Side-chain replacements in a minibinder against phenylalanyl-tRNA synthetase subunit alpha

The target was a Bacteroidota sequence annotated as phenylalanyl-tRNA synthetase subunit alpha, possibly a single domain of that protein. Its binding site consisted of strands and adjoining loops bearing both nonpolar and charged side chains.

Target sequence: MRKDIEIPTVEGVDIAAVLEWNEEFMQNTWYAYLFNNTDKDMEAILIVSQASGIIDGEERATGSFRHAFPKLAPKESQKIELFDEAVFQLNNHFFLTFFTDAKLHDKAFTFPANSVSEDKLIELENSDKKGVLAL

Starting minibinder, 89 residues: NLDFAFFEDGSLLILYYIPGDRFQAVLLKKNEEDGEYDDDELDDAIRTVADAFGVDDVDEDLVDEIKDAIKDDGADEDELEELFKKLLQ

Here is the predicted structure of the unmutated complex.
Amino acid sequence: MRKDIEIPTVEGVDIAAVLEWNEEFMQNTWYAYLFNNTDKDMEAILIVSQASGIIDGEERATGSFRHAFPKLAPKESQKIELFDEAVFQLNNHFFLTFFTDAKLHDKAFTFPANSVSEDKLIELENSDKKGVLAL
Amino acid sequence: NLDFAFFEDGSLLILYYIPGDRFQAVLLKKNEEDGEYDDDELDDAIRTVADAFGVDDVDEDLVDEIKDAIKDDGADEDELEELFKKLLQ
Repeated sequence: MRKDIEIPTVEGVDIAAVLEWNEEFMQNTWYAYLFNNTDKDMEAILIVSQASGIIDGEERATGSFRHAFPKLAPKESQKIELFDEAVFQLNNHFFLTFFTDAKLHDKAFTFPANSVSEDKLIELENSDKKGVLAL
Repeated sequence: NLDFAFFEDGSLLILYYIPGDRFQAVLLKKNEEDGEYDDDELDDAIRTVADAFGVDDVDEDLVDEIKDAIKDDGADEDELEELFKKLLQ
């Protein structure tokens, strides 16, 4: 007998493109951020990012970038990486794995091409940051 | 079809999947009091991965080498990948 294993929909875990002041660059800078809007610790967090699409009629793809964080507490956020405006015209994918309550979860996020811009900033839940949510 | 991540808190994540199967993981943590991995948990983790890849008879010397590599401070993900590739041949 084959048992179906249901993977629960992961709610309250989001990735956003956040615009914030960078003291080193002396300018507002885009970053990808992970948000834990759950009531549980996220542990053993692994994020892989990749961008792909068409620029000037040619296919382009970045390599994969990998980020690991041991823990993210409830209602907190984690800066993932600088989000270079040069890649906004590509589709940007973020693949997340993490544990809660000793159970593995994964979630995929996408910023569609040309979806990240300052005029689309919103206030983000449980945060004073402003950003554009990935889909 | 194997990936490894060492975290700053000493946790080790082993991610694996076999085509047609679900994405799976083993997460190993050091004991809070002595900062060491439990030997039985290491052994079980290695054999769980081997079993997922259909390895009937594991090379016991390789299991011991993998356990030693995991226990070593500053364990090298490339070394672990090489050892697991040998184990799974």

The target's strands contributed I45, L46, R66, A68, F69, T97, F99, L104 and D106 to the site, and its loops added P8, E43, A44 and P70. Each design was made from, and compared with, the best one so far, called the baseline. All structures and effects on binding described here were computed, not measured.

The first design combined A5L and F7V in the binder's first strand with D9E in the following loop. A5 had grazed target R66, F7 had nestled against A44, I45, A68, F69 and P70, and D9 had rested on P70. Predicted affinity fell, and the binder could not be placed reliably. Loss of the well-packed ring was a plausible cause, although the three effects could not be separated.

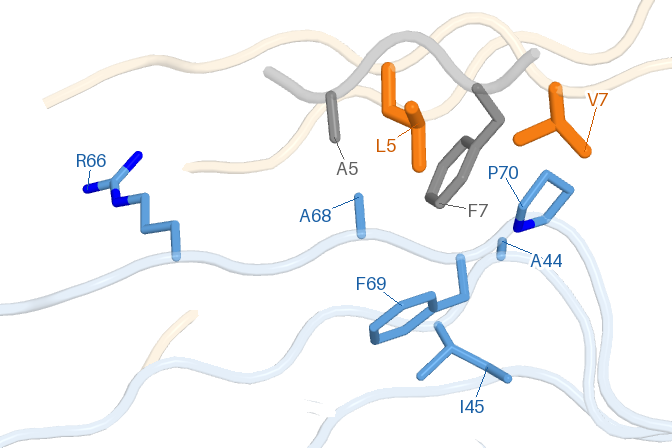
Binder replacements F7V and A5L with target A44, I45, R66, A68, F69 and P70; old side chains are gray, new ones orange and target residues blue. Throughout, dashed lines are the polar contacts of just the one model drawn; the description keeps to bonds found in a majority of the models.

L27M changed a third-strand leucine that lay against target A44 and F99. The replacement was predicted to weaken binding, and no dependable model of the complex emerged. Branched leucine may have fitted this patch better than the equally nonpolar but more flexible methionine.

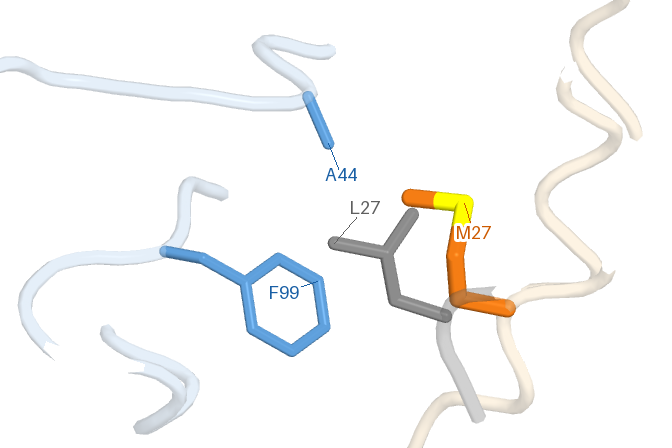
L27M beside target A44 and F99.

In the binder's third helix, E77Q neutralized a glutamate that formed a salt bridge with target R66. Predicted affinity was essentially unchanged, so the starting design remained the baseline. Glutamine only brushed R66, which suggested that the ion pair had contributed little.

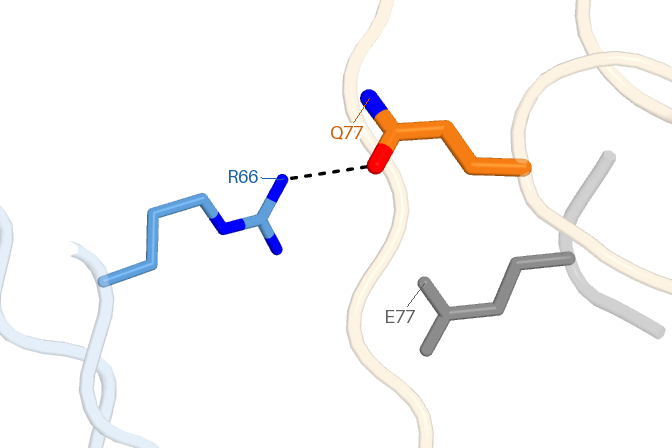
E77Q near target R66.

The next design paired F4I in the first strand with S11M in the second. F4 had made a backbone hydrogen bond to target R66, whereas S11 had no lasting contact. Predicted affinity rose, and this design became the baseline. I4 scarcely reached R66, but M11 settled against target A44 and P70. Binder D3 also gained packing against R66, and binder L13 against L46. Methionine's longer nonpolar chain may have helped cover the target loops, but neither replacement was tested alone.

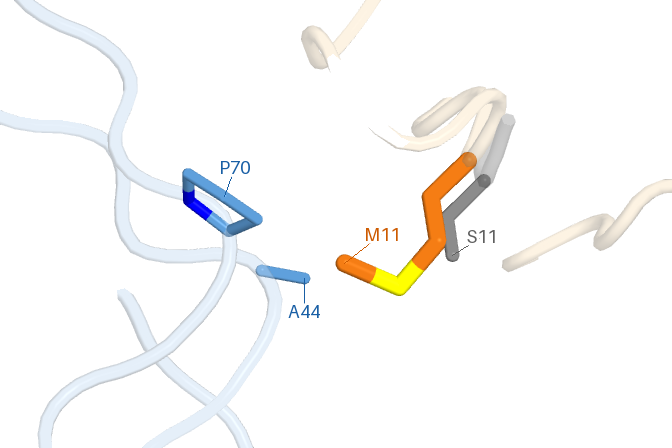
S11M with target A44 and P70.

L15Q placed an amide in the second strand, where leucine had contacted target T97 and L104. The predicted effect was negative. Glutamine stayed against T97 and hydrogen-bonded to it, but the L104 contact disappeared, and binder D3 lost its packing and salt bridge with R66. The new hydrogen bond apparently did not repay these losses.

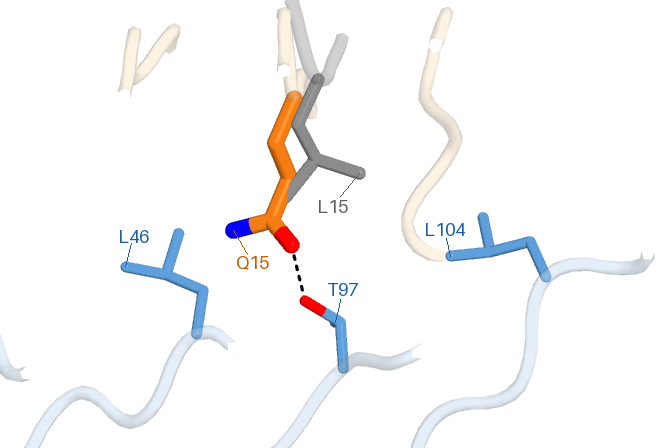
L15Q among target L46, T97 and L104.

L15Y exchanged the same leucine, next to target T97 and L104, for an aromatic residue. Predicted affinity fell sharply, leaving the binder's position uncertain. Tyrosine was probably too bulky or too polar, and together with glutamine it pointed to a preference for a moderately sized nonpolar side chain.

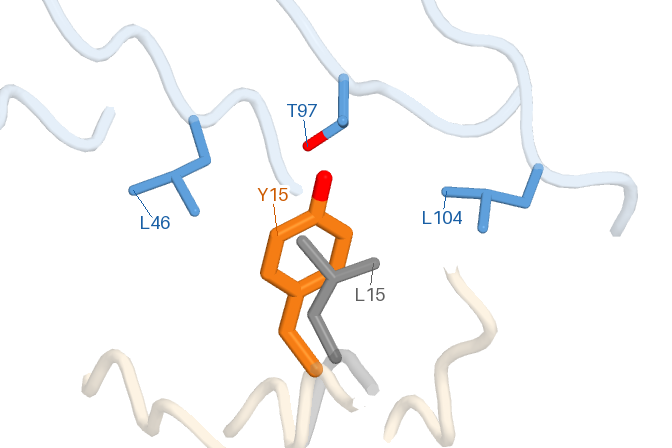
L15Y among target L46, T97 and L104.

F7M substituted a flexible chain for the ring that lay against target A44, I45, A68, F69 and P70. This was predicted to weaken binding. Methionine kept most of those neighbors but lost I45. Elsewhere, binder M11 parted from P70, L13 from F99, and K29 from its salt-bridge partner E43. The rigid ring thus seemed to steady the interface beyond its own surroundings.

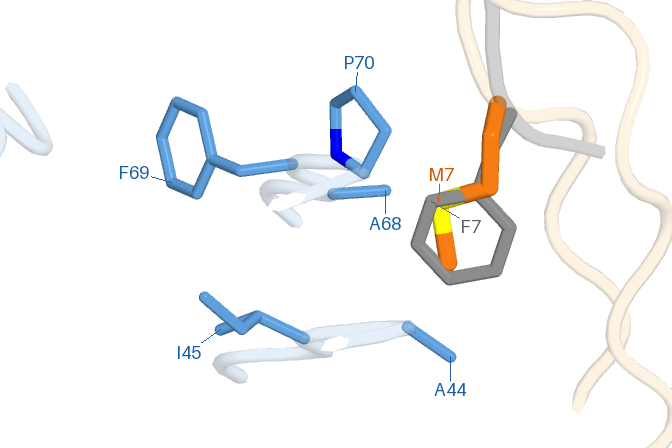
F7M with target A44, I45, A68, F69 and P70.

I4L and M11Q were introduced together. I4 had lightly touched target R66, and M11 had covered A44 and P70. The predicted effect was neutral, and the baseline was kept. L4 made a backbone hydrogen bond to R66 and Q11 bonded to the backbone of P70, while packing was lost between binder D3 and R66 and between binder L13 and L46. The polar gains may have roughly balanced the packing losses.

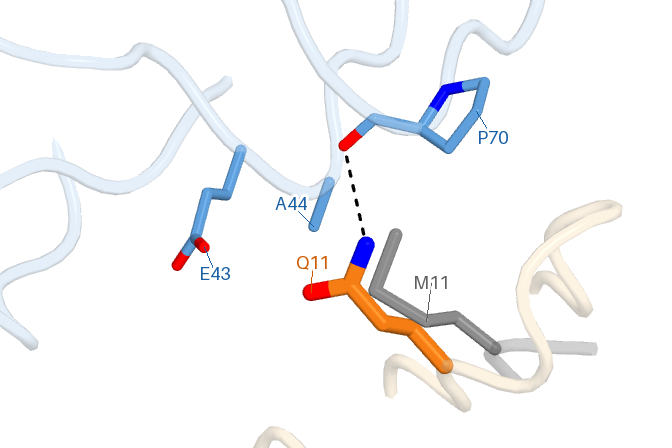
M11Q beside target E43, A44 and P70.

Another design joined I4L to L13F. I4 had been at the fringe of target R66, while L13, in the second strand, had fitted against L46 and F99. Predicted affinity dropped steeply, and no trustworthy bound arrangement was found. Since I4L had been tolerated alongside M11Q, crowding by the larger ring at position 13 was the likelier explanation.

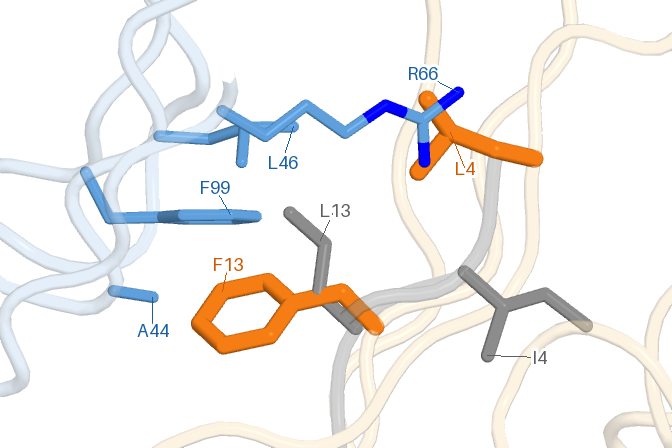
L13F and I4L laid onto the earlier design's pose, with target A44, L46, R66 and F99.

I4D put a carboxylate in place of the isoleucine that just reached target R66. The predicted effect was strongly negative, and the complex could not be modelled with confidence. So slight an original contact did not explain the result. Aspartate favors strands less than phenylalanine, isoleucine or leucine does, and it may have unsettled the binder's own structure.

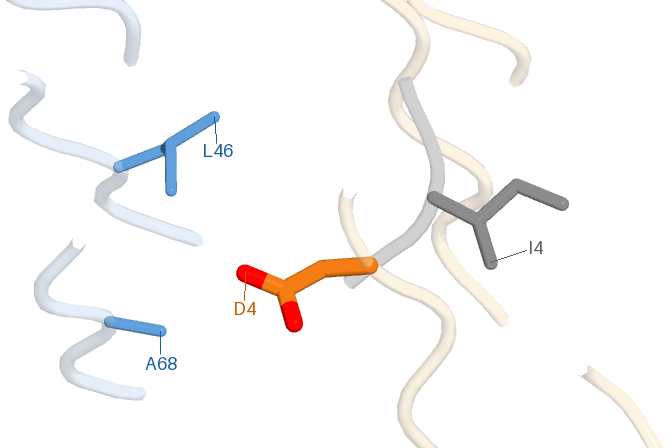
I4D near target L46 and A68.

F7N brought a small polar side chain to the position surrounded by target A44, I45, A68, F69 and P70. It was predicted to weaken binding greatly, and gave no reliable placement. Asparagine presumably covered too little of this nonpolar surface while carrying an amide that was costly to remove from water.

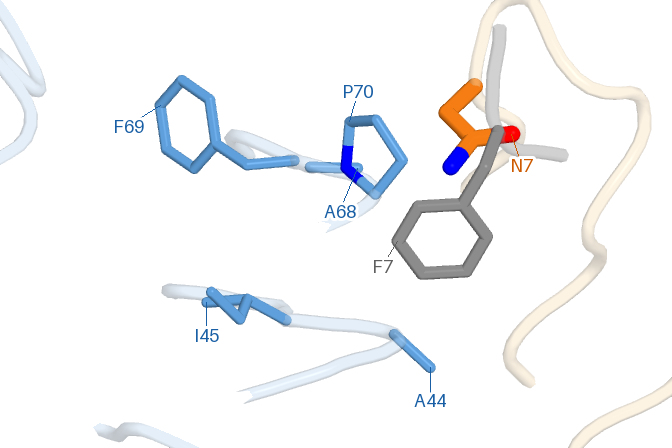
F7N with target A44, I45, A68, F69 and P70.

A5I, A25P and K29E were then combined. A5 had skimmed target L46, A25 in the third strand had sat against F99 and L104, and the loop residue K29 had formed a salt bridge with E43. Predicted affinity fell far below the baseline, with no clear binding geometry. Proline could have disrupted the strand, glutamate could have repelled E43, and isoleucine could have been too large, but their shares remained unknown.

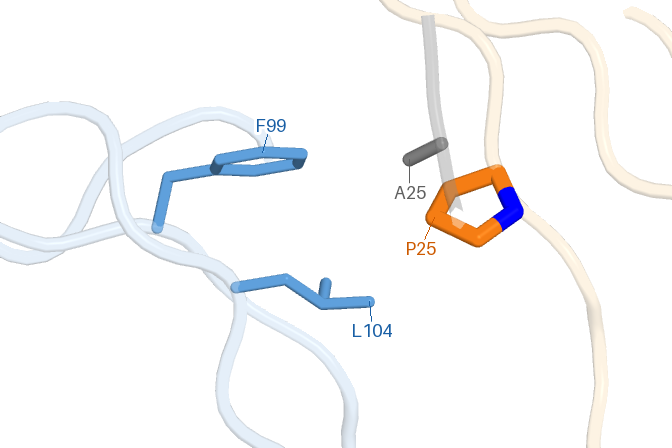
A25P beside target F99 and L104.

F7Y added a hydroxyl to the ring contacting target A44, I45, A68, F69 and P70. The replacement was predicted to strengthen binding and was carried forward. Tyrosine preserved all those contacts and hydrogen-bonded to the backbone of A44 and I45, although binder K29 lost its salt bridge with E43. Unlike asparagine, tyrosine supplied a polar group without giving up the ring, which probably accounted for the gain.

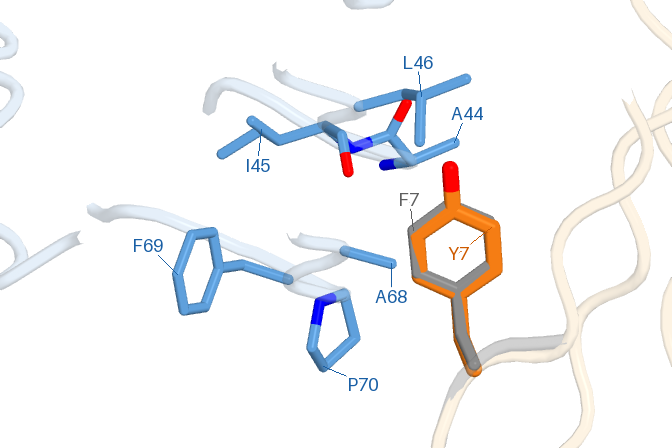
F7Y with target A44, I45, L46, A68, F69 and P70.

D3E lengthened the first-strand acidic residue that formed a salt bridge with target R66. Predicted affinity held about level, and the baseline retained D3. Glutamate made the same bridge, suggesting that the flexible arginine could accommodate either length.

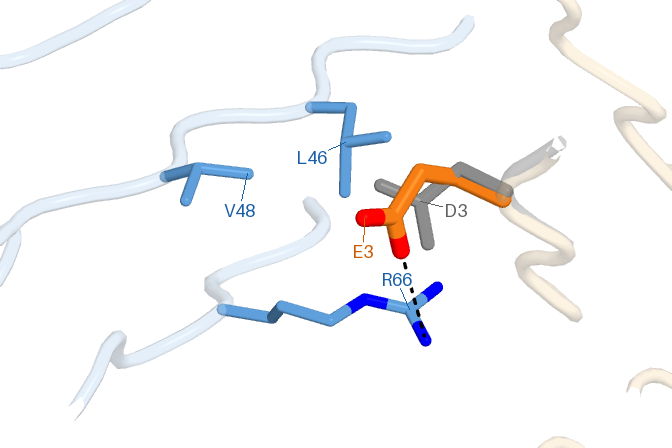
D3E near target L46, V48 and R66.

A25L enlarged the alanine facing target F99 and L104. A large fall in predicted affinity followed, and the binder had no well-defined position. The two surfaces probably approached so closely here that a methyl group fitted but leucine did not.

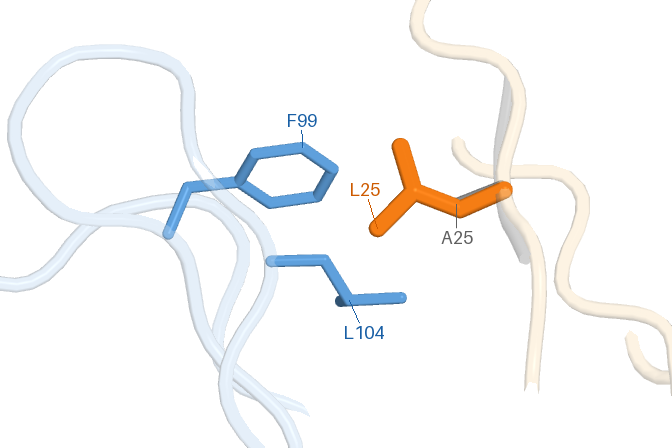
A25L laid onto the earlier design's pose, with target F99 and L104.

A5V altered a first-strand alanine that made only glancing contact with target L46, R66 and A68. The predicted effect was positive, and the design became the new baseline. Valine packed against L46, and the salt bridge between binder K29 and target E43 returned. A modest, strand-favoring branch apparently filled a small gap. The larger leucine and isoleucine had appeared here only with other replacements, so they established no firm size limit.

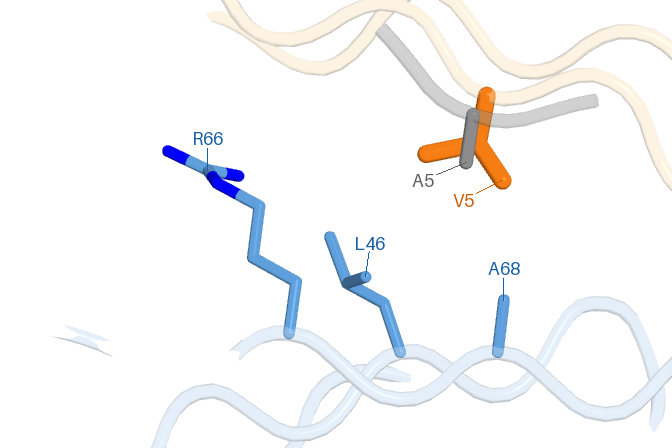
A5V among target L46, R66 and A68.

Y7L replaced the tyrosine that hydrogen-bonded to the backbone of target A44 and I45 and lay against those residues, A68, F69 and P70. Binding was predicted to weaken severely, and no credible complex was obtained. As with methionine, nonpolar character alone seemed a poor substitute for a flat ring, and leucine also lacked the hydroxyl.

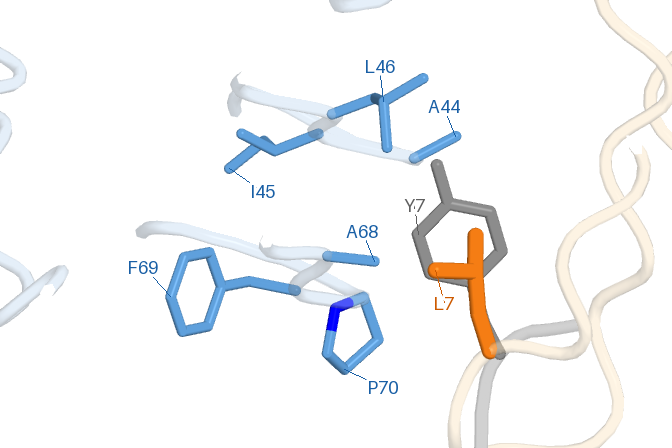
Y7L with target A44, I45, L46, A68, F69 and P70.

D9N, D21Q and F23N introduced amides into the binder's loops. In the baseline, D9 rested on target P70, D21 had no persistent partner, and F23 lay against D106. Predicted affinity rose, and all three were kept. N9 remained on P70, Q21 still had no regular contact, and N23 only grazed L104 and D106, while binder R22 lost a salt bridge to D106. These contacts did not explain the gain. Removing two negative charges may have eased repulsion between two acidic proteins, but no single replacement could be credited.

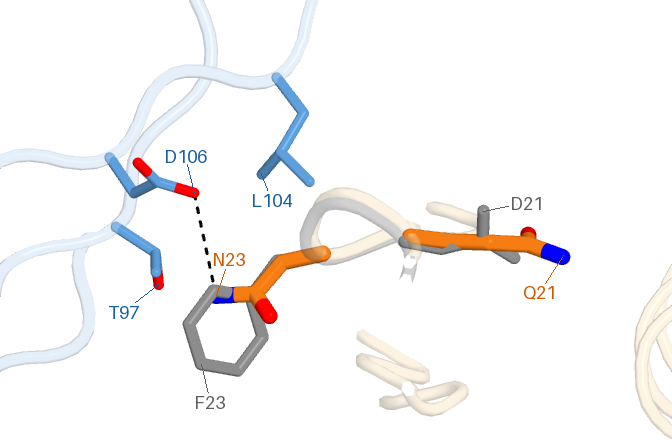
F23N and D21Q with target T97, L104 and D106.

E77R and E81Y changed two glutamates in the third helix. E77 by then had no stable contact with the target, and E81 only just met R66. The pair was predicted to weaken binding and was not retained. R77 lay close to the likewise positive R66, and Y81 found no consistent partner. Binder R22 regained its bridge to D106, but binder L15 lost contact with L104. Since neutral glutamine had been tolerated at position 77, charge repulsion was a reasonable explanation, although E81Y may also have contributed.

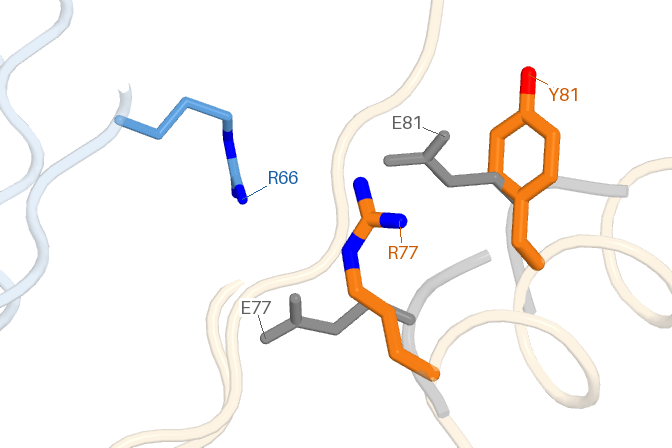
E77R and E81Y near target R66.

The best design overall carried F4I, A5V, F7Y, D9N, S11M, D21Q and F23N. Its predicted affinity was far above that of the starting minibinder, and its interface was modelled with confidence.

Final sequence: NLDIVFYENGMLLILYYIPGQRNQAVLLKKNEEDGEYDDDELDDAIRTVADAFGVDDVDEDLVDEIKDAIKDDGADEDELEELFKKLLQ

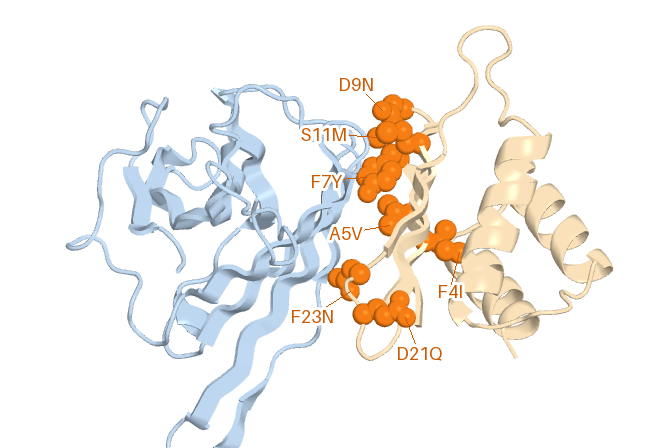
The whole final complex, with the target pale blue, the binder pale orange and side chains that differ from the start as orange spheres.

Taken together, the predictions favored a closely fitted, largely nonpolar face on the binder's three strands. Position 7 called for an aromatic ring, best of all tyrosine, which packed against target A44, I45, A68, F69 and P70 while hydrogen-bonding to the target backbone. Around it, the preferred binder residues were V5 against L46, L13 against F99, L15 against L104, L27 against A44 and F99, and the small A25 against F99 and L104.

The margins appeared more accommodating. Binder M11 covered target A44 and P70, though glutamine served about as well when paired with I4L. Binder N9 lay on P70 and K29 paired with E43, and neutral amides at positions 9, 21 and 23 were favored as a group. The predictions disfavored a nonaromatic residue at binder position 7, aspartate at 4, glutamine or tyrosine at 15, added bulk at 25 and methionine at 27. Less certainly, they also argued against a ring at 13 and a positive charge beside target R66. New hydrogen bonds accompanied a rise in predicted affinity only where the existing nonpolar packing was preserved.